# Nanobody mutations at the surface of Kurthia MutT

The target is the DNA mismatch repair protein MutT from Kurthia.

Target sequence: MHKRSAIILIEQGCVALIKRVKNGRRYYTFPGGKVEEDETVEAAAKREAFEELGLVVAIGNCLITVPYDGTQYYYYATRQSGIFGQGTGEEFVDMRAEDTYEAVWMPLQALRQHDIIPIEVVEKVLEQEGLYET

Starting nanobody, numbered sequentially along the chain: QVQLVESGGGLVQAGGSLRLSCAASGFTFRDVIMAWYRQAPGKEREWVAAIVIRDGTIRYADSVKGRFTISRDNAKNTVYLQMNSLKPEDTAVYYCNVYPLTDISPTGQYWGQGTQVTVSA

The predicted pose of the binder on its target:
Amino acid sequence: MHKRSAIILIEQGCVALIKRVKNGRRYYTFPGGKVEEDETVEAAAKREAFEELGLVVAIGNCLITVPYDGTQYYYYATRQSGIFGQGTGEEFVDMRAEDTYEAVWMPLQALRQHDIIPIEVVEKVLEQEGLYET
Amino acid sequence: QVQLVESGGGLVQAGGSLRLSCAASGFTFRDVIMAWYRQAPGKEREWVAAIVIRDGTIRYADSVKGRFTISRDNAKNTVYLQMNSLKPEDTAVYYCNVYPLTDISPTGQYWGQGTQVTVSA
Repeated sequence: MHKRSAIILIEQGCVALIKRVKNGRRYYTFPGGKVEEDETVEAAAKREAFEELGLVVAIGNCLITVPYDGTQYYYYATRQSGIFGQGTGEEFVDMRAEDTYEAVWMPLQALRQHDIIPIEVVEKVLEQEGLYET
Repeated sequence: QVQLVESGGGLVQAGGSLRLSCAASGFTFRDVIMAWYRQAPGKEREWVAAIVIRDGTIRYADSVKGRFTISRDNAKNTVYLQMNSLKPEDTAVYYCNVYPLTDISPTGQYWGQGTQVTVSA
């Protein structure tokens, strides 16, 4: 069973996401990735935050876990140091040069207007932040 | 106890090269981010380069890309900063830093005492 660890980093009403363009499709994911052998889920979240956002983060509460091809853990995080996106501007190194990813800030009010995976996490974040109205 | 000992600083002419070393001890050299920072007189400390020890992922500040190379020797618990094409604006105290990934508490960075790099015109 695979484990994935990801973060929810919110600053000034925006959440940090990874904008992905792959096979012509644009979508967004929360910063994170595979938990490696011998790695804790919290260490993976911190490592992936650095690798994808250029930030050193402290890990807070687990907001939600999602069963999707294993277990995905989503932690609130806070920036300890670093400049958002610094040093992460490389293109993907793979066979399709047009596939890209990019760290972005997205306003919380815009989350339902975009293809963000997984939707359960988006809904939980909006609920927690008090931005869902009937 | 976490210890970080920098060496390799000095005076060098513009266009020259230096190699900094940071010998680390007191922690497992795996689930950490090792980094170099620098602080010029009258300026805030700024990030220069980092390496994720577990998987070798490397990041550079834009001001040093193409000129500086971070590397590591896991057998010696040591990271290096090869600095080429040095400019007077690279003059600073260079600090080694470790951020352990396994500690979820917010306290988690350790610093060396720094090594002076001076680049003359």

All structures and binding effects here are computed predictions, and none is a laboratory measurement.

## CDR2 and CDR3 around the target helix

Trial 1 is Y99D, which on this prediction would make binding much weaker. In the parent, the best design so far, Tyr99 of CDR3 lies against the target's Lys46 and Val56 and hydrogen-bonds to the backbone of Val57. The Asp variant has no reliable bound structure. A short, charged side chain probably cannot replace the ring's nonpolar surface or match its reach, even with a lysine nearby. Tyr99 stays.

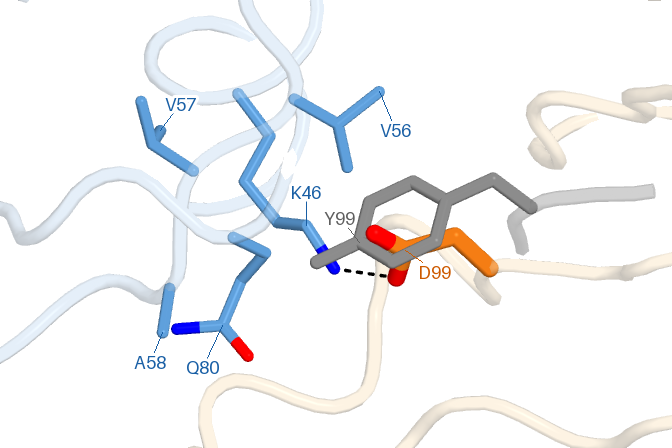
Y99D near the target's Lys46, Val56 and Val57, with the old side chain in gray, the new one in orange and target residues in blue. These views use one predicted model apiece and draw its polar contacts as dashes; the text goes by what most predictions agree on, which may be fewer bonds.

In trial 2, V52Y greatly weakens predicted binding to the target. The binder's Val52, in CDR2, rests on Arg47 and Phe50 of the target helix. With Tyr there, the complex cannot be placed with confidence. A rigid aromatic ring may be too bulky for this space, and the parent is kept.

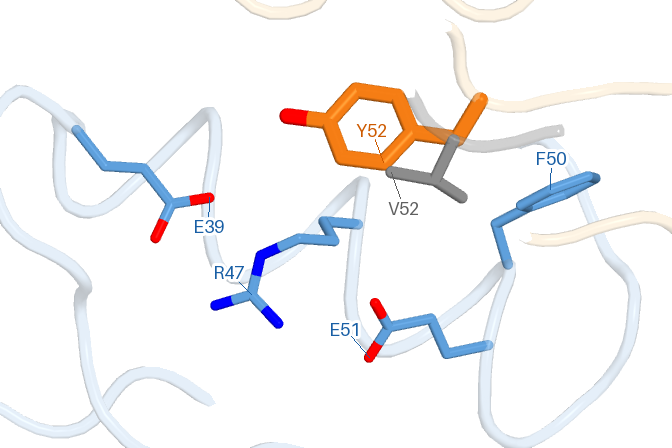
V52Y beside the target's Arg47, Phe50 and Glu51.

Trial 3 is D55S, and its computed effect on binding is favorable. Asp55 of CDR2 forms a salt bridge with the target's Arg47 but also sits near the negative Glu51. Ser gives up the bridge and hydrogen-bonds to Glu51 instead. Replacing a repulsion with a neutral hydrogen bond seems to be worth more than the lost charge pair. D55S enters the parent.

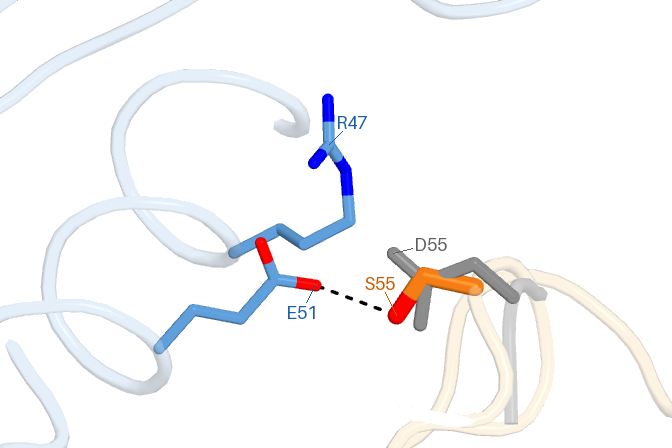
D55S with the target's Arg47 and Glu51.

Trial 4 sets R54G against the new parent, and the variant is predicted to bind far more weakly. Arg54 of CDR2 reaches an acidic target loop, touching Glu36, forming a salt bridge with Glu39 and hydrogen-bonding to the backbone of Glu37 and Asp38. The Gly variant yields no dependable pose. Losing these interactions probably outweighs any relief from the like charge of the target's Arg47, so Arg54 remains.

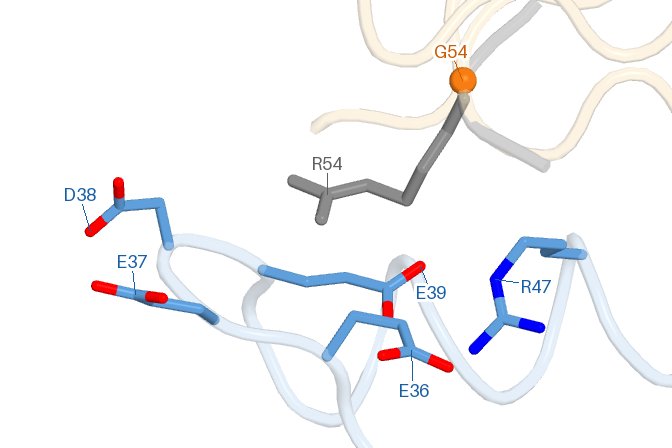
R54G with the target's Glu36, Glu37, Asp38, Glu39 and Arg47.

In trial 5, with L101Q, predicted affinity drops sharply. Leu101 of CDR3 lies against the target's Lys46 and Arg47, and the Gln variant finds no convincing placement. Although both target residues end in a charge, their stems are hydrocarbon, which may suit a fitted nonpolar partner better than an amide. The mutation is discarded.

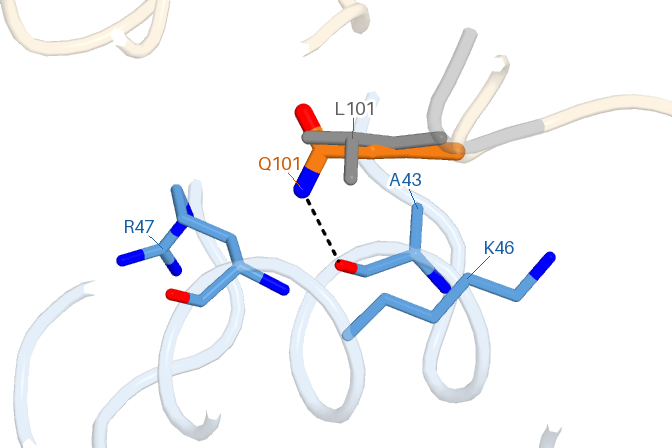
L101Q near the target's Ala43, Lys46 and Arg47.

Trial 6, V52L: a better binder by prediction. Leu keeps Val's contacts with the target's Arg47 and Phe50 and extends to Glu51. Elsewhere, the binder's Ile33 meets Val56, its Tyr37 hydrogen-bonds to Ser81, and its Trp47 moves from Gln86 to Ser81, while its Arg54 loses some contact with the acidic loop. A modestly longer aliphatic chain appears to fill a space that Tyr could not fit. V52L is carried forward.

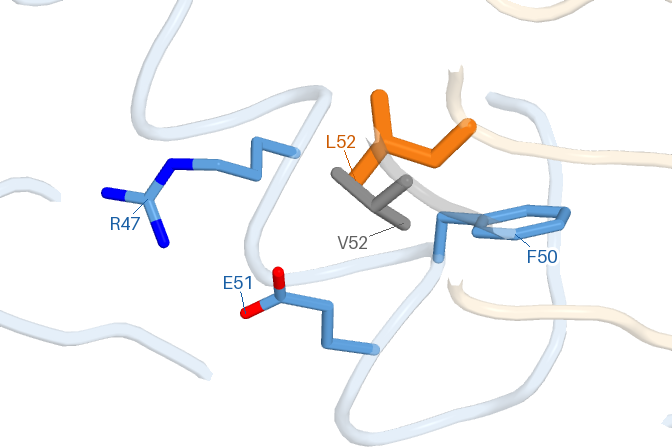
V52L against the target's Arg47, Phe50 and Glu51.

## The three CDRs along the helix and acidic loop

Trial 7 combines R30D/I33L/D103L, which on this prediction would weaken binding greatly. In CDR1 of the parent, Arg30 only grazes the target's Asp38, while Ile33 sits on Phe50 and Val56. Asp103 of CDR3 hydrogen-bonds to the target's Lys46 through its own backbone. The variant has no trustworthy pose. An acid near Asp38 or altered packing on Phe50 could be responsible, but the mutations cannot be separated, and none is kept.

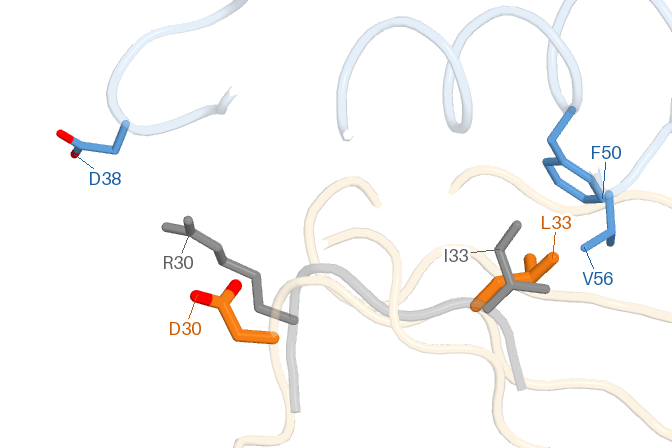
I33L and R30D with the target's Asp38, Phe50 and Val56.

In trial 8, R30Y/T57A/L101A severely weakens modelled binding. Besides Arg30's marginal contact, this affects Thr57 of CDR2, which touches the target's Phe50, and Leu101, which now covers Ala43, Lys46 and Arg47 and hydrogen-bonds to Lys46 through its backbone. No clear binding arrangement emerges. The alanines plausibly strip packing from the helix, though no single mutation can be blamed. The parent stands.

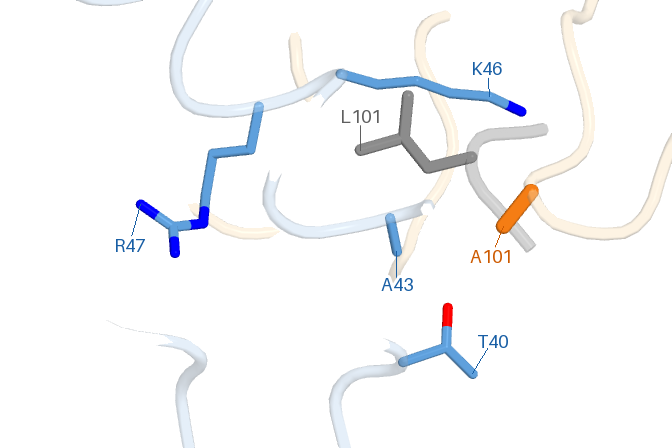
L101A near the target's Thr40, Ala43, Lys46 and Arg47.

Trial 9 is L52A/R54K/D103N, and the expected effect on binding is strongly unfavorable. The parent's Leu52 packs against the helix, its Arg54 now pairs with the target's Glu36, and its Asp103 backbone bonds to Lys46. The variant's position on the target is uncertain. Ala removes most of Leu's surface, and Lys keeps Arg's charge without its broad hydrogen-bonding group. Either could matter, as could Asn103, and the set is dropped.

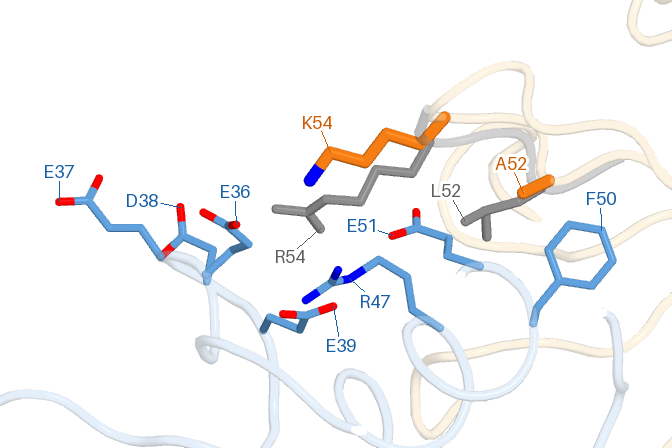
L52A and R54K with the target's Glu36, Glu39, Arg47, Phe50 and Glu51.

## CDR3 over Ala43, Lys46 and Arg47 of the target

Trial 10 compares L101Y with the parent, and the variant is computed to bind much more weakly. Leu's packing on the target's Ala43, Lys46 and Arg47 gives way to a complex with no well-defined pose. Tyr offers plenty of nonpolar surface, but its long, flat ring probably fits this site poorly. Leu101 is retained.

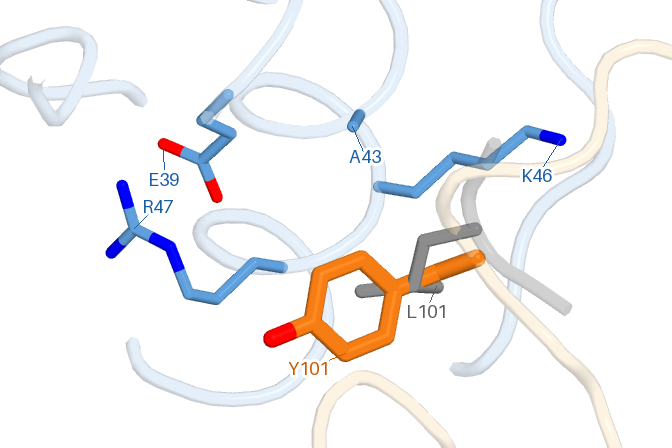
L101Y near the target's Glu39, Ala43, Lys46 and Arg47.

With L101I in trial 11, modelled affinity falls steeply. Ile still touches the target's Ala43 and Lys46, but the contact with Arg47 and the backbone hydrogen bond to Lys46 disappear. Ile matches Leu in size and branches closer to the backbone. Together with Gln and Tyr, this suggests that the site depends on Leu's particular shape as well as its hydrophobicity. The parent is unchanged.

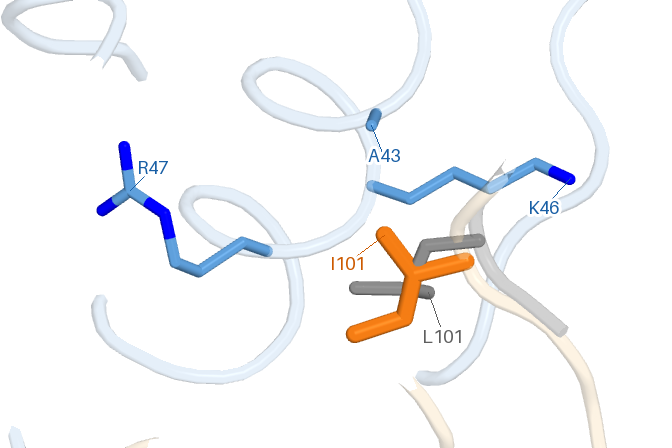
L101I against the target's Ala43, Lys46 and Arg47.

## CDR2 and its neighbors around the target's Phe50

Trial 12, I51L: essentially no change in predicted binding. Ile and Leu alike only brush the target's Phe50 from this CDR2 position. The binder's Ser55 and Thr57 gain contact with Glu51, while its Arg59 loses a hydrogen bond to the Phe50 backbone and its Arg54 nears the like-charged Arg47. The swap that was costly at position 101, here made in reverse, probably matters little because the side chain is hardly engaged. Ile51 stays.

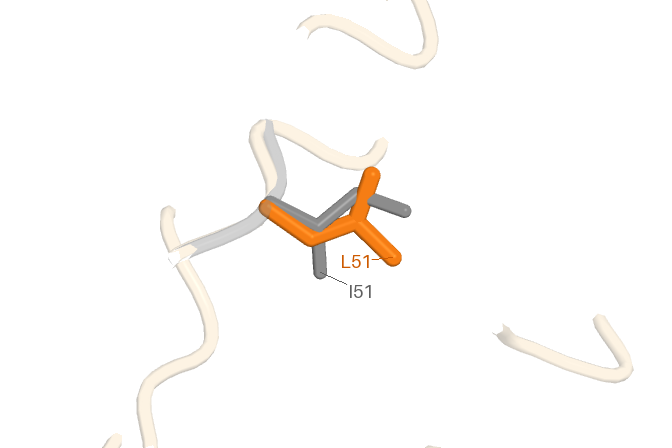
I51L, with no target residue close enough to be drawn.

Trial 13 is D31P/R59N/Y99H, which on this prediction would make binding weaker. Position 31 of CDR1 has no lasting target contact either way. Arg59 of CDR2 hydrogen-bonds to the backbone of the target's Phe50 and Glu51, whereas the shorter Asn bonds to Gln86 and the backbone of Gly54 and Ile83. His99 keeps Tyr's contact with Val56 but loses Lys46 and Val57. New CDR3 backbone bonds to Lys46 and Ile59 apparently do not compensate. The cost cannot be assigned to one mutation, and none is adopted.

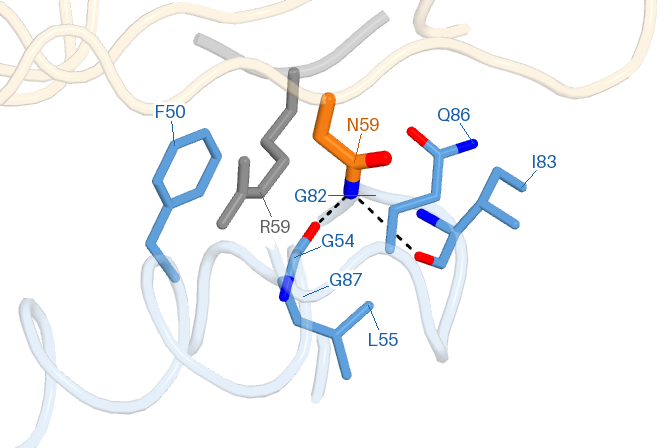
R59N with the target's Phe50, Gly54, Ile83 and Gln86.

In trial 14, A50Y/L101A is expected to weaken binding drastically. The binder's small Ala50, in CDR2, sits directly against the target's Phe50, and Leu101 covers the neighboring stretch of helix. The variant does not settle into a credible complex. Crowding at position 50 and a gap at 101 are both plausible, but neither is tested alone. The parent is kept.

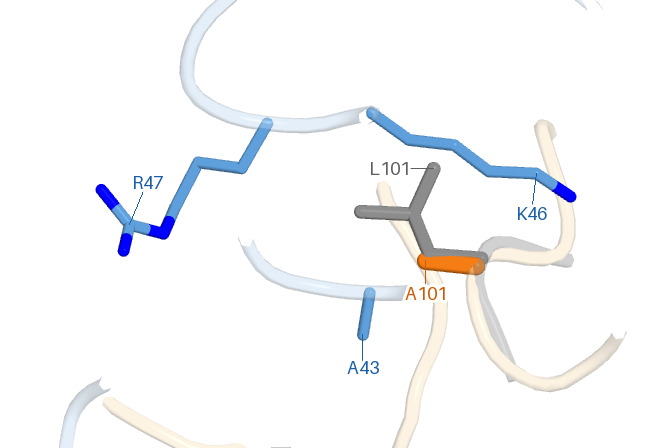
L101A beside the target's Ala43, Lys46 and Arg47.

## CDR3 between the acidic loop and the strand

Trial 15 is D103S/G108P, both in CDR3, and the predicted effect on binding is favorable. Ser103 keeps Asp's backbone hydrogen bond to the target's Lys46, and position 108 has no steady target contact before or after. Elsewhere, small gains at Glu39 and Glu51 come with losses at Phe50 and Ile83. The contacts do not explain the improvement, though replacing flexible Gly with Pro may steady the loop. Both mutations enter the parent.

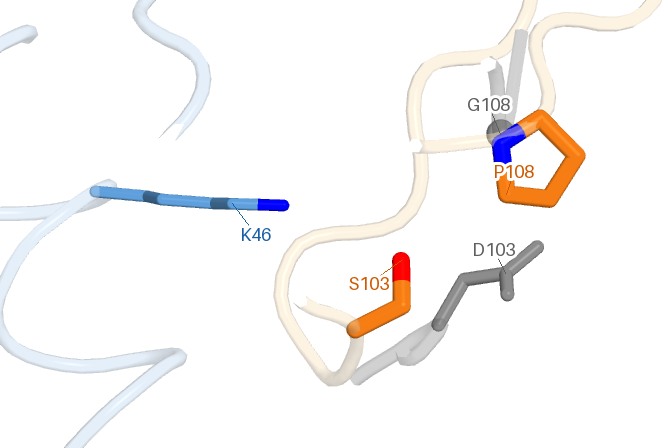
D103S and G108P with the target's Lys46.

Trial 16 sets T102Q/I104P/T107N against that parent, and the variant is predicted to bind more tightly. The binder's Thr102 barely reaches the target, but Gln hydrogen-bonds to the backbone of Asp38 and Thr40 and lies against Glu39 and Ala43. Pro104 gives up Ile's contacts with Glu42 and Ile59. Asn107 preserves Thr's hydrogen bond to Lys46 while adding contact with Ala58 and a bond to the Ile59 backbone. The amides seem well suited to these exposed backbone groups, although the gain belongs to the set, which is carried forward whole.

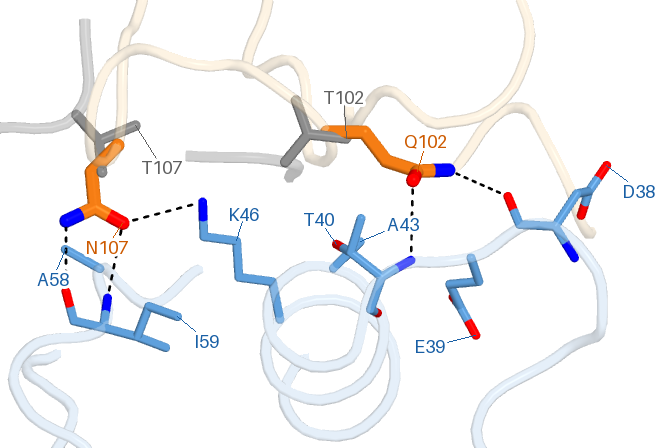
T102Q and T107N with the target's Asp38, Glu39, Thr40, Ala43, Lys46, Ala58 and Ile59.

In trial 17, with Q102V, computed affinity decreases. Val only skims the target's Ala43, losing Gln's contact with Glu39 and its hydrogen bonds to the Asp38 and Thr40 backbone. Like the earlier Thr, Val is short and branched. This single mutation supports the inference that position 102 benefits from a long, polar side chain, and Gln102 stays.

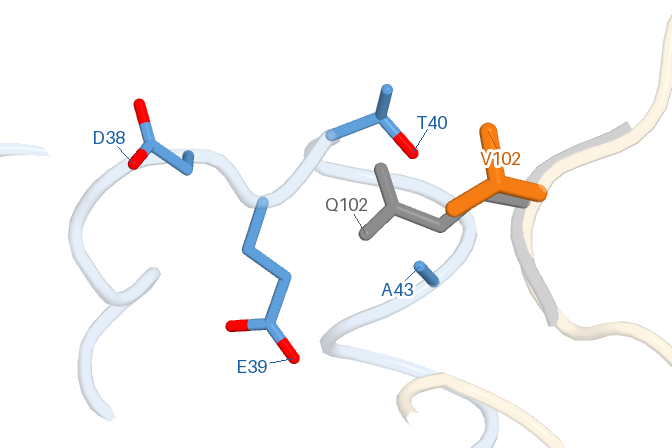
Q102V with the target's Asp38, Glu39, Thr40 and Ala43.

## The whole interface

The best design is the one from trial 16, carrying V52L/D55S/T102Q/D103S/I104P/T107N/G108P. It is predicted to bind far better than the starting nanobody, and its interface is modelled with confidence.

Final sequence: QVQLVESGGGLVQAGGSLRLSCAASGFTFRDVIMAWYRQAPGKEREWVAAILIRSGTIRYADSVKGRFTISRDNAKNTVYLQMNSLKPEDTAVYYCNVYPLQSPSPNPQYWGQGTQVTVSA

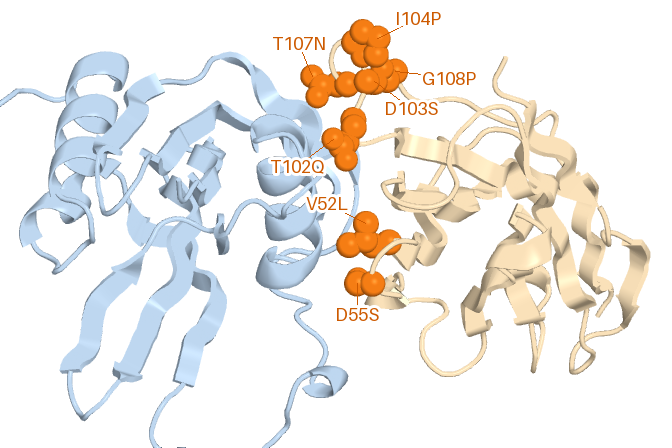
The final complex, with the target in pale blue, the binder in pale orange and side chains that differ from the start as orange spheres.

The predictions favor closely fitted nonpolar side chains over the target helix from Ala43 to Glu51. The binder's Leu52 and Leu101 fill this role, with Ile33, Ala50 and Thr57 also surrounding the target's Phe50. Tyr99 supplies a ring against Lys46 and Val56 and a hydrogen bond to the Val57 backbone.

Around that core, the models favor polar groups with enough reach. The binder's Arg54 pairs with the acidic loop, at Asp38 in the final model, and Gln102 bonds to that loop's backbone. Arg59 and Asn107 also bond to target backbone, though neither is tested alone. Neutral Ser is preferred to Asp at position 55, near the target's Glu51, and the prolines at 104 and 108 are accommodated as parts of favorable combinations.

The predictions argue against Tyr at 52, Gly at 54, Asp at 99 and Val at 102. They also disfavor replacing Leu101, where even the isomer Ile carries a large predicted cost.